The target is a carbohydrate-binding domain-containing protein from unclassified Spartobacteria: MTTCGHLPEFDSSNLESVLKAFANAPAIALGQFWLPQAETDFLQAEVRVGRVADQLLVLATIPDLDIFTRATVPNQRTWELGDVFEIFLKPESESHYRELHVTPTNTRTQFGFSAVGAPSEILTDGIFESRVWIESGQWIVLASIPCGVITNRSNIENGERWRFSFCRYDAFQDGRMPVLSSTSPHPIPKFHRPDEWGLMIFESA

The starting antibody Fv, with its heavy (HC) and light (LC) chains each numbered sequentially: VH: QVQLVQSGAEVKKPGASVKVSCKASGYTFTDYPMHWVRQAPGQGLEWMGRIEPANGYAKYAPRLQDRVTMTRDTSTSTVYMELSSLRSEDTAVYYCASDGFNDYYWGQGTTVTVSS VL: DVVMTQSPLSLPVTLGQPASISCKSSQSLDYYYKDDGMNWFQQRPGQSPRRLIYQASLRAPGVPDRFSGSGSGTDFTLKISRVEAEDVGVYYCLQSLQLTGLFGQGTRLEIK

In silico complex, binder last:
């Protein structure tokens, strides 16, 4: 269980300001829970969450020795094209959920699902905002997600509960299999399993 | 309506090359990868490779990787497959196929005959 | 070498009866990524193929509900609950893994 607390004011265009704003948010580690030991090339990413009014903010710090993507436009198959950070969000009491992607070049892919096992729906680009910073040996994502994207409502209620999962593909230009990780304790690397996802509770105003 | 329209039949000699085109319409060309699949007479389907139209990156079947090249022209919404060093066993119908998540569309096929 | 084994290769069926086609992979699909998985295609005589099933069990748009897919790991099945005359053709499984594809040999379905 993770509390999504209110963030202090910050400058979203300034990485140091962003990092300071999230300093008191607990880190959520990505792992390879489906393996008895992590792969040799596994690099652990971490995610912090917070809220600003009726938006969820997601900060991901993603260690990566070979940062790349071939993605160039919205709504591509990012997982086939290089590195990707994936955000899964579902209202706890609803069947529908969203899958949102951000790449190192700040391209986005957006999917909706009416339920587990339903066909994917490609959503119009621009439903959420993102920024990416590329540093030596890591990349950092800030995503700003209006609650309406997830719940079809204009506000986040006190104590509102969402299921979440944060996943990544760590891709290699030499064509080997990507190294996958998730915040969720999946017994196999299949991420569309909301019963295994984390629980987020929104802090009251 | 989604359509994939391929170029016409080709007759080639062993050792030559062939380039087959596939023009897409009815969807955003850069949204979906394009596959190439061939079928020799009386035989099953053989996957040859795929190309991402937005950026031109392709992955090929290992058995063909040294002889096949896939390219695209986004201004005409067209994908090309070129197979070099042709042999008689390359005689087949060649299909393009657009791989949407829920939908999968096929071209009409292009017959390539390799004969002396 | 990864091998896809499809059985039976020839399937004569009486109209109105069920049919079942098996596809086995030498490599497990338990650790497949997003679009990886088992696909089923139908090719009617003289036509281009069309997809029936993707991700092992999801029906493609416009595919009648008498077609269903199931399976995991290495073993996958396509079922037709009641065979109709229009179902005559060749059925192929396609394994997608790591951006590559591999077709089974095909199963020719014929009416007895």
């Amino acid at each position: 269980m993770t509390t999504c607390g209110h963030l202090p004011e910050f400058d979203s265009s300034n990485l140091e300001s962003v990092l300071k704003a999230f300093a008191n948010a607990p880190a959520i580690a990505l792992g390879q829970f489906w393996l008895p030991q992590a792969e040799t090339d596994f690099l652990q990413a971490e995610v912090r969450v917070g809220r600003v009014a009726d938006q969820l903010l997601v900060l991901a710090t993603i260690p990566d020795l070979d940062i790349f993507t071939r993605a160039t436009v919205p709504n591509q198959r990012t997982w086939e094209l290089g590195d990707v950070f994936e955000i899964f969000l579902k209202p706890e009491s609803e069947s529908h959920y969203r899958e949102l992607h951000v790449t190192p070049t700040n391209t986005r892919t957006q999917f909706g699902f009416s339920a587990v096992g339903a066909p994917s729906e490609i959503l119009t680009d621009g439903i959420f905002e993102s920024r990416v910073w590329i540093e030596s040996g890591q990349w950092i994502v800030l995503a700003s997600i209006p609650c309406g994207v997830i719940t079809n409502r204009s506000n986040i209620e006190n104590g509102e509960r969402w299921r979440f999962s944060f996943c990544r593909y760590d891709a290699f230009q030499d064509g080997r299999m990507p190294v996958l990780s998730s915040t969720s304790p999946h017994p196999i690397p299949k991420f569309h399993r909301p019963d295994e996802w984390g629980l987020m509770i929104f802090e009251s105003a | 309506q989604v359509q994939l329209v391929q170029s016409g039949a080709e007759v080639k000699k062993p050792g030559a090359s062939v380039k087959v085109s596939c023009k897409a319409s009815g969807y955003t060309f850069t949204d979906y990868p394009m596959h190439w699949v061939r079928q020799a007479p009386g035989q099953g389907l053989e996957w040859m490779g795929r190309i991402e139209p937005a950026n031109g990156y392709a992955k090929y079947a290992p058995r063909l990787q040294d002889r096949v090249t896939m390219t695209r022209d986004t201004s005409t919404s067209t994908v090309y497959m070129e197979l070099s060093s042709l042999r008689s066993e390359d005689t087949a119908v060649y299909y393009c196929a657009s791989d949407g998540f829920n939908d999968y569309y096929w071209g009409q096929g292009t017959t390539v005959t390799v004969s002396s | 070498d990864v091998v896809m084994t499809q059985s039976p290769l020839s399937l004569p069926v009486t109209l109105g009866q069920p049919a079942s086609i098996s596809c086995k992979s030498s490599q497990s699909l338990d650790y497949y990524y997003k679009d990886d998985g088992m696909n089923w295609f139908q090719q009617r005589p003289g036509q281009s193929p069309r997809r029936l099933i993707y991700q092992a069990s999801l029906r493609a748009p416009g595919v009648p509900d008498r077609f269903s897919g199931s399976g995991s790991g290495t073993d996958f099945t396509l079922k037709i609950s009641r065979v109709e005359a229009e179902d005559v053709g060749v059925y192929y499984c396609l394994q997608s893994l790591q951006l590559t594809g591999l077709f089974g040999q095909g199963t020719r379905l014929e009416i007895k």

Every structure and binding outcome described here is a computational prediction, not a measurement.

The first mutant combines HC Thr30→Asp, LC Tyr31→Leu and LC Lys34→Met, and the short version is better predicted binding. LC Tyr31 had rested on target Trp34 and Pro189, while LC Lys34 lay against target Trp79 and formed salt bridges with Glu86 and Glu99. Neither successor holds a steady contact, and HC position 30 has none before or after. These losses do not explain the gain. The mutant becomes the parent, the best design so far and the base for further replacements.

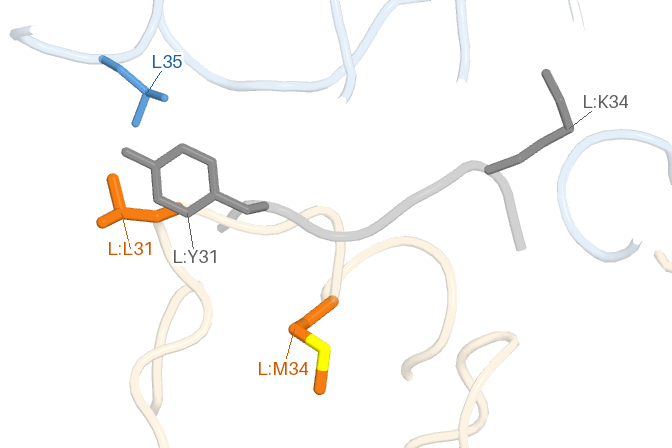
LC Lys34→Met and Tyr31→Leu near target Leu35, with the old binder laid onto the new pose, old side chains gray, new ones orange and target residues blue. The close-ups each come from a single predicted structure, whose polar contacts are dashed; the description keeps to bonds found in a majority of the models.

With HC Asn55→Val and LC Asp36→Glu in place, the binder is predicted to underperform the parent badly. HC Asn55 hydrogen-bonds to the backbone of target Arg70, which a valine side chain cannot do, while LC Asp36 has no lasting partner. The mutant cannot be placed reliably on the target, so the cause is uncertain. Both replacements are dropped.

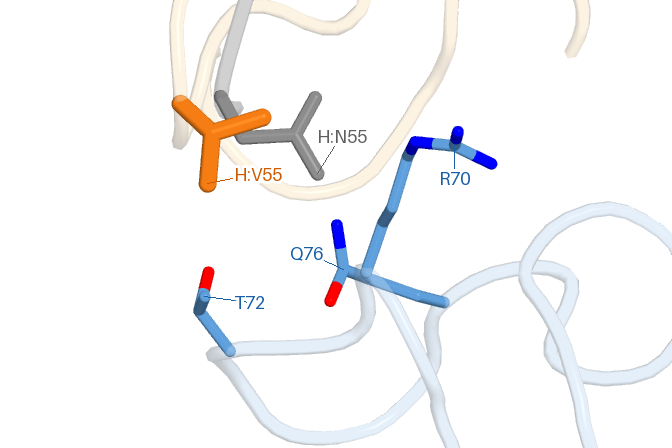
HC Asn55→Val with target Arg70, Thr72 and Gln76.

Under LC Tyr32→Arg and Tyr33→Ile, predicted affinity moves downward. The LC Tyr33 ring had packed against target Tyr169, Pro178 and Leu180, whereas isoleucine only grazes Pro189. LC position 32 trades a faint touch on target Pro189 for packing on Met177, and the binder shifts. Lost aromatic packing is a plausible cause, though the two replacements cannot be separated. The parent stays.

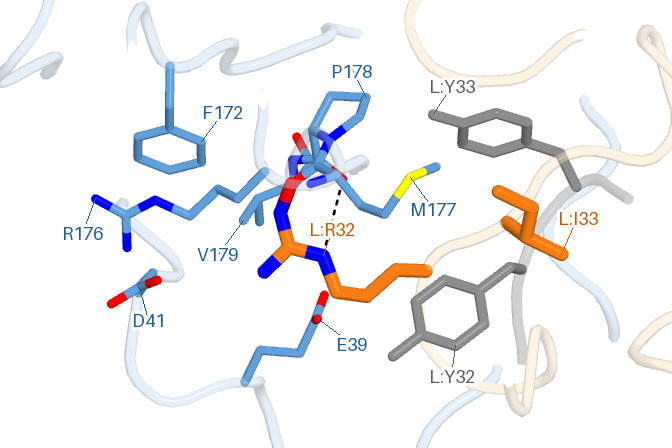
LC Tyr32→Arg and Tyr33→Ile with target residues including Arg176, Met177 and Pro178.

Incorporating HC Tyr57→Asp is expected to reduce affinity sharply. This CDR-H2 tyrosine lies against target Arg70, and aspartate forms a salt bridge with the same residue. An exposed ion pair must compete with water, so it probably repays less than a broad ring covering the arginine. Tyrosine is retained.

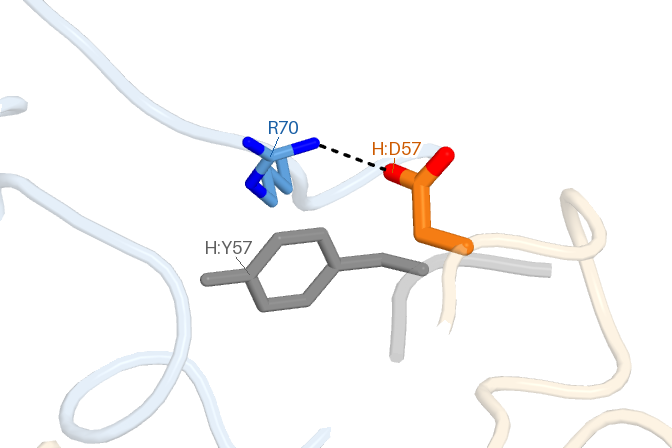
HC Tyr57→Asp beside target Arg70.

In this model, LC Asp36→Tyr with LC Leu58→Asp appears to leave the binder worse at binding the target. The new tyrosine only brushes target Trp79, where aspartate had no steady contact, and position 58 in CDR-L2 loses its slight touch on target Gly117. The binder shifts, bringing HC Asp31 against target Ile122 and HC Asn55 into a hydrogen bond with target Thr72. These additions apparently do not compensate, and the mutant is set aside.

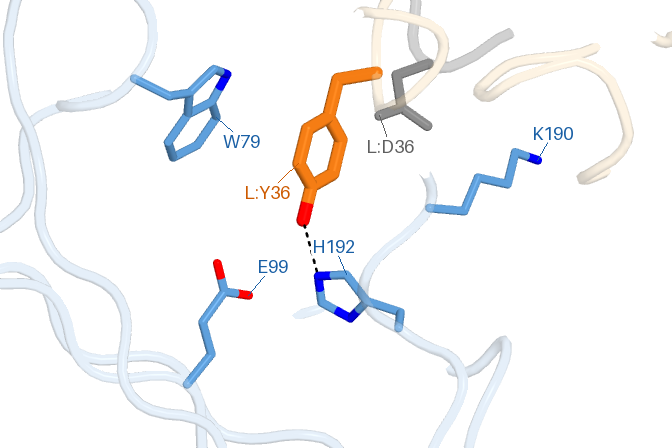
LC Asp36→Tyr with target Trp79, Glu99, Lys190 and His192.

The short version for HC Phe101→Tyr, HC Asn102→Asp and LC Gln98→Asn: much worse predicted binding. In the parent's CDR-H3, Phe101 sits on target Arg77, Trp79 and Ser120, and HC Asn102 touches target Pro119 and hydrogen-bonds to Ser120. LC Gln98 meets target Glu80 and Pro178. Each replacement is chemically modest, but together they give no dependable bound structure, and none can be singled out. None is kept.

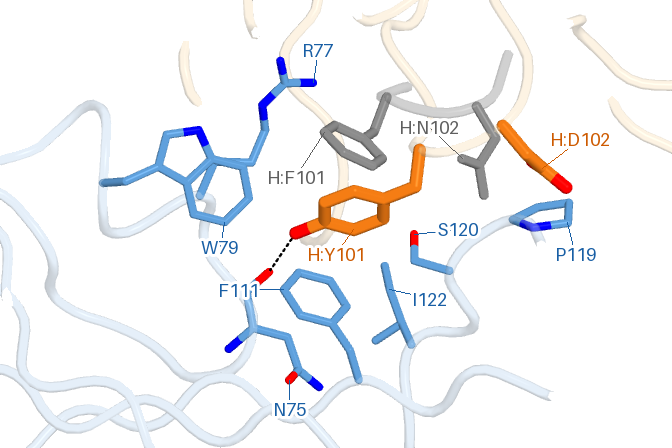
HC Phe101→Tyr and Asn102→Asp with target residues including Arg77, Trp79, Pro119 and Ser120.

With HC Tyr57→Ser and Asp99→Tyr in place, the modelled binder falls far below the parent. Serine removes the ring that covers target Arg70, and tyrosine removes the charge that pairs with target Arg77. Either loss could matter, but the mutant's placement is too uncertain to show new contacts. The parent is unchanged.

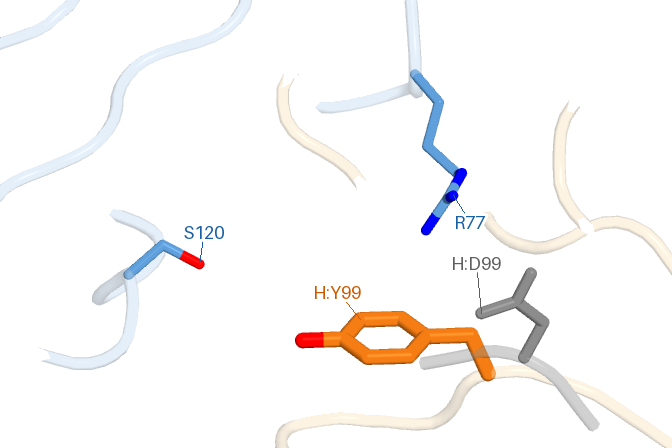
HC Asp99→Tyr, laid onto the parent's pose, with target Arg77 and Ser120.

Under LC Gln98→Phe, computed affinity hardly moves. This CDR-L3 position keeps its contact with target Pro178 and exchanges Glu80 for Met177, while LC Tyr33 picks up target Pro189. A ring suits those nonpolar neighbours, but the exchange seems to be about even, so glutamine stays.

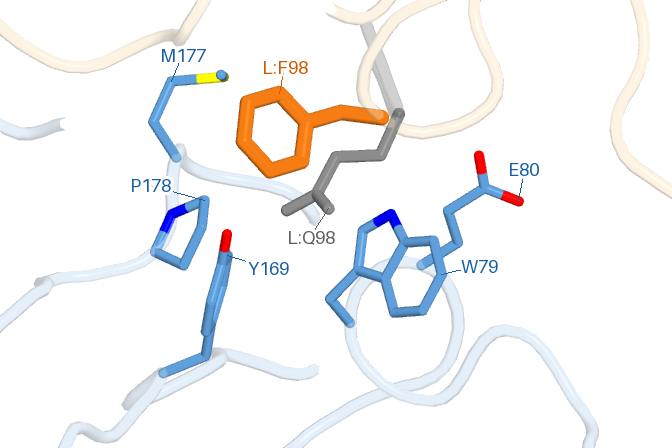
LC Gln98→Phe with target Trp79, Glu80, Tyr169, Met177 and Pro178.

Incorporating HC Asn55→Ser and HC Phe101→Tyr is predicted to reduce affinity greatly. The pair shortens the side chain that reaches the backbone of target Arg70 and adds a hydroxyl to the ring on target Arg77, Trp79 and Ser120. No trustworthy complex emerges to show which matters, and the mutant is dropped.

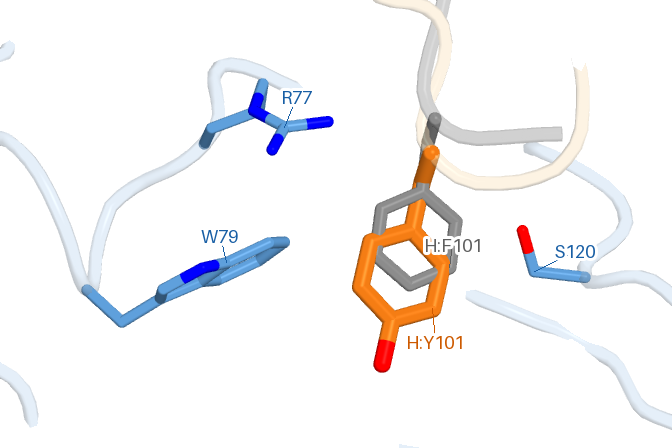
HC Phe101→Tyr with target Arg77, Trp79 and Ser120.

In this model, HC Pro33→Leu appears to leave the binder worse at binding the target. Both side chains rest on target Arg77 from CDR-H1. Elsewhere, HC Glu52 gains a salt bridge with target Arg70 and some like-charge encounters ease, while HC Asn102 loses its packing on target Pro119. These mostly favorable changes do not account for the decline. Leucine is not carried forward.

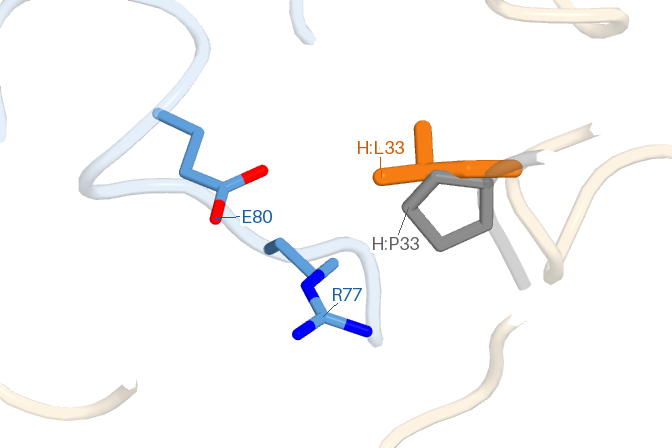
HC Pro33→Leu with target Arg77 and Glu80.

The short version for HC Arg50→Lys with LC Tyr33→Leu: binding is predicted to be much weaker. HC Arg50 lies against target Glu80 and forms a salt bridge with it, despite the nearby positive charge of target Arg77. Lysine keeps the charge but lacks arginine's flat hydrogen-bonding head, and leucine lacks the ring that covers target Tyr169, Pro178 and Leu180. Without a reliable pose, both remain only possible causes. The parent stands.

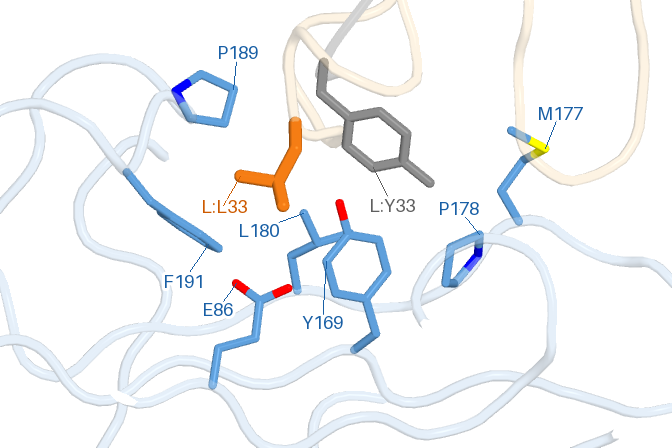
LC Tyr33→Leu with target residues including Tyr169, Pro178 and Leu180.

With LC Met34→Arg and Ser96→Thr in place, the binder is predicted to outperform the parent. Methionine had no steady partner, but arginine lies along target Trp79, forms salt bridges with Glu86 and Glu99, and hydrogen-bonds to His192. A long cation suits this acidic, aromatic site. LC Gln98 also moves from target Pro178 to Met177, and LC Tyr33 leaves target Leu180. LC position 96 makes no steady contact in either form, so arginine is the likelier contributor, although it is not tested alone. Both are carried forward.

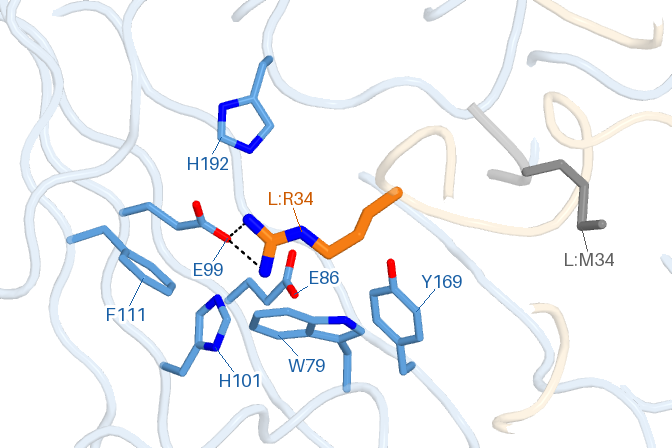
LC Met34→Arg, with the old binder laid onto the new pose, among target residues including Trp79, Glu86, Glu99 and His192.

Under LC Gln98→Tyr, modelled affinity moves upward. In this parent, glutamine touches target Met177 and hydrogen-bonds to the backbone of Gly175. Tyrosine gives up that bond but spreads across target Arg176, Met177 and Pro178. HC Glu52 also pairs with target Arg70 and escapes the like charge of Glu80, while HC Ala54 leaves target Val73. Broader coverage of the loop may explain the gain, though phenylalanine was tried in a different parent, so the hydroxyl's role is unproven. This mutant becomes the parent.

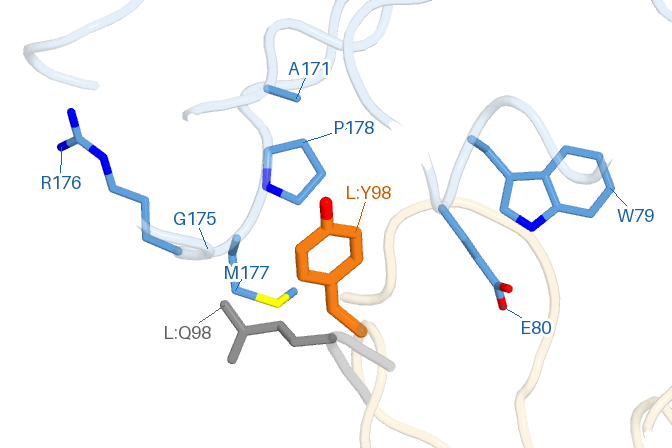
LC Gln98→Tyr with target residues including Gly175, Arg176, Met177 and Pro178.

Incorporating HC Asn55→Ser, HC Phe101→Tyr and LC Asp30→Phe is expected to boost affinity. HC Asn55 by now only skims target Arg70 and Leu81, so serine, still grazing Arg70, has little to lose. HC Tyr101 keeps target Arg77, Trp79 and Phe111 but loses Ile122. LC position 30 exchanges packing on target Ile188 for a light touch on Pro189. The gains lie next door: the LC Leu31 backbone hydrogen-bonds to target Trp34, and LC Tyr32 meets target Leu35 and Glu39. The same HC pair fared very badly earlier, which suggests that its effect depends on the accompanying light chain. All three are kept.

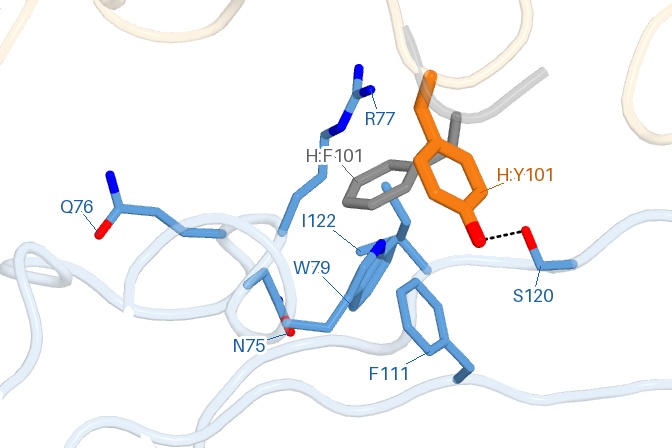
HC Phe101→Tyr with target residues including Arg77, Trp79, Phe111 and Ile122.

In this model, HC Pro33→Val with HC Tyr101→Phe appears to leave the binder better at binding the target. The restored phenylalanine adds target Gln76 and Ile122 to Arg77, Trp79 and Phe111. Valine gives up proline's packing on target Arg77 and just reaches Glu80. The HC Gly100 backbone now hydrogen-bonds to target Arg77, and LC Phe30 settles on target Ile188. Together these seem to outweigh HC Arg50 approaching target Arg77 and a lost salt bridge between LC Asp35 and target Lys190. Both replacements enter the parent, with neither credited alone.

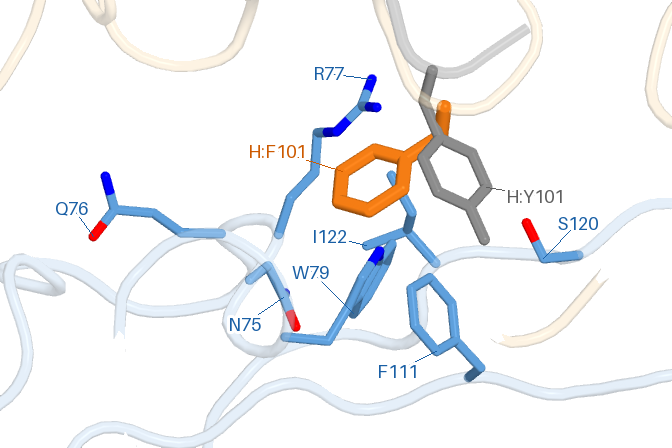
HC Tyr101→Phe with target residues including Gln76, Arg77, Trp79, Phe111 and Ile122.

The short version for HC Tyr57→Trp, HC Phe101→Trp and LC Tyr98→Leu: worse predicted binding. HC Trp57 still covers target Arg70, but HC Trp101, despite its size, retains only target Arg77 and Trp79, and LC Leu98 only target Met177. HC Glu52 and Ser55 lose their packing on target Leu81 and Arg70, respectively. Thinner packing overall is a reasonable explanation, and the parent is retained.

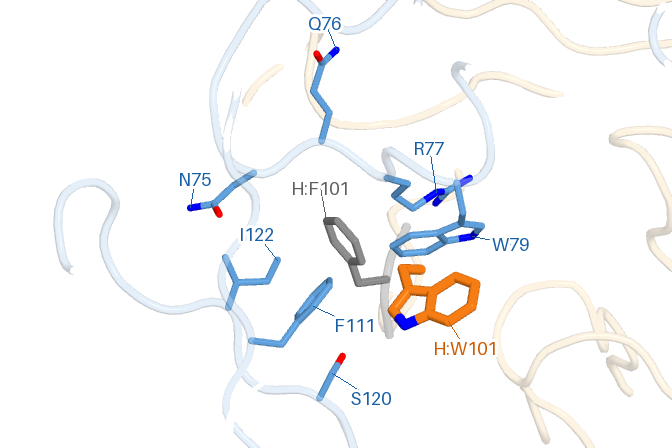
HC Phe101→Trp with target residues including Arg77, Trp79, Phe111 and Ile122.

The best design overall carries HC Thr30→Asp, Pro33→Val and Asn55→Ser, with LC Asp30→Phe, Tyr31→Leu, Lys34→Arg, Ser96→Thr and Gln98→Tyr. It is predicted to bind far better than the start, through a confidently modelled interface: VH: QVQLVQSGAEVKKPGASVKVSCKASGYTFDDYVMHWVRQAPGQGLEWMGRIEPASGYAKYAPRLQDRVTMTRDTSTSTVYMELSSLRSEDTAVYYCASDGFNDYYWGQGTTVTVSS VL: DVVMTQSPLSLPVTLGQPASISCKSSQSLFLYYRDDGMNWFQQRPGQSPRRLIYQASLRAPGVPDRFSGSGSGTDFTLKISRVEAEDVGVYYCLQTLYLTGLFGQGTRLEIK

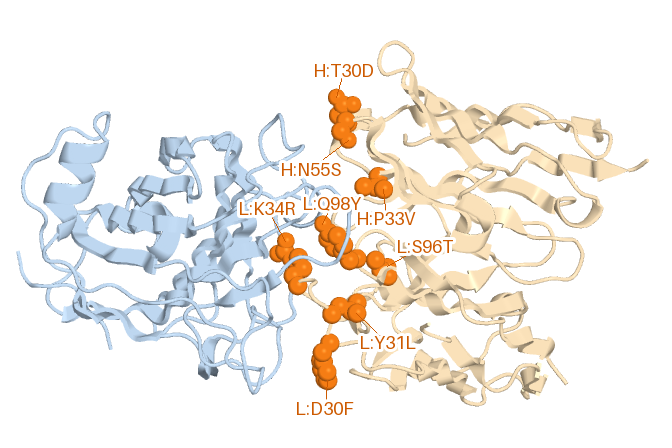
The whole final complex, with the target pale blue, the binder pale orange and side chains that differ from the start as orange spheres.

The predictions favor a binder that combines aromatic packing with well-placed charges. They favor phenylalanine at HC 101 against target Arg77, Trp79, Phe111 and Ile122, tyrosine at HC 57 over target Arg70, and tyrosine at LC 98 across target Arg176 to Pro178. The preferred charges are LC Arg34 by target Trp79, Glu99 and His192, HC Asp99 against target Arg77, and HC Arg50 against target Glu80, supported by a hydrogen bond from HC Asn102 to the backbone of target Ser120.

Single replacements argue against aspartate at HC 57, despite its salt bridge, and against leucine at HC 33. Combined replacements argue more tentatively against removing the ring at LC 33, altering HC Arg50, Asp99 or Asn102, replacing LC Asp36, or using tryptophan at HC 101 with leucine at LC 98. These preferences depend on context, since replacements predicted to fail in one parent can be part of an improvement in another.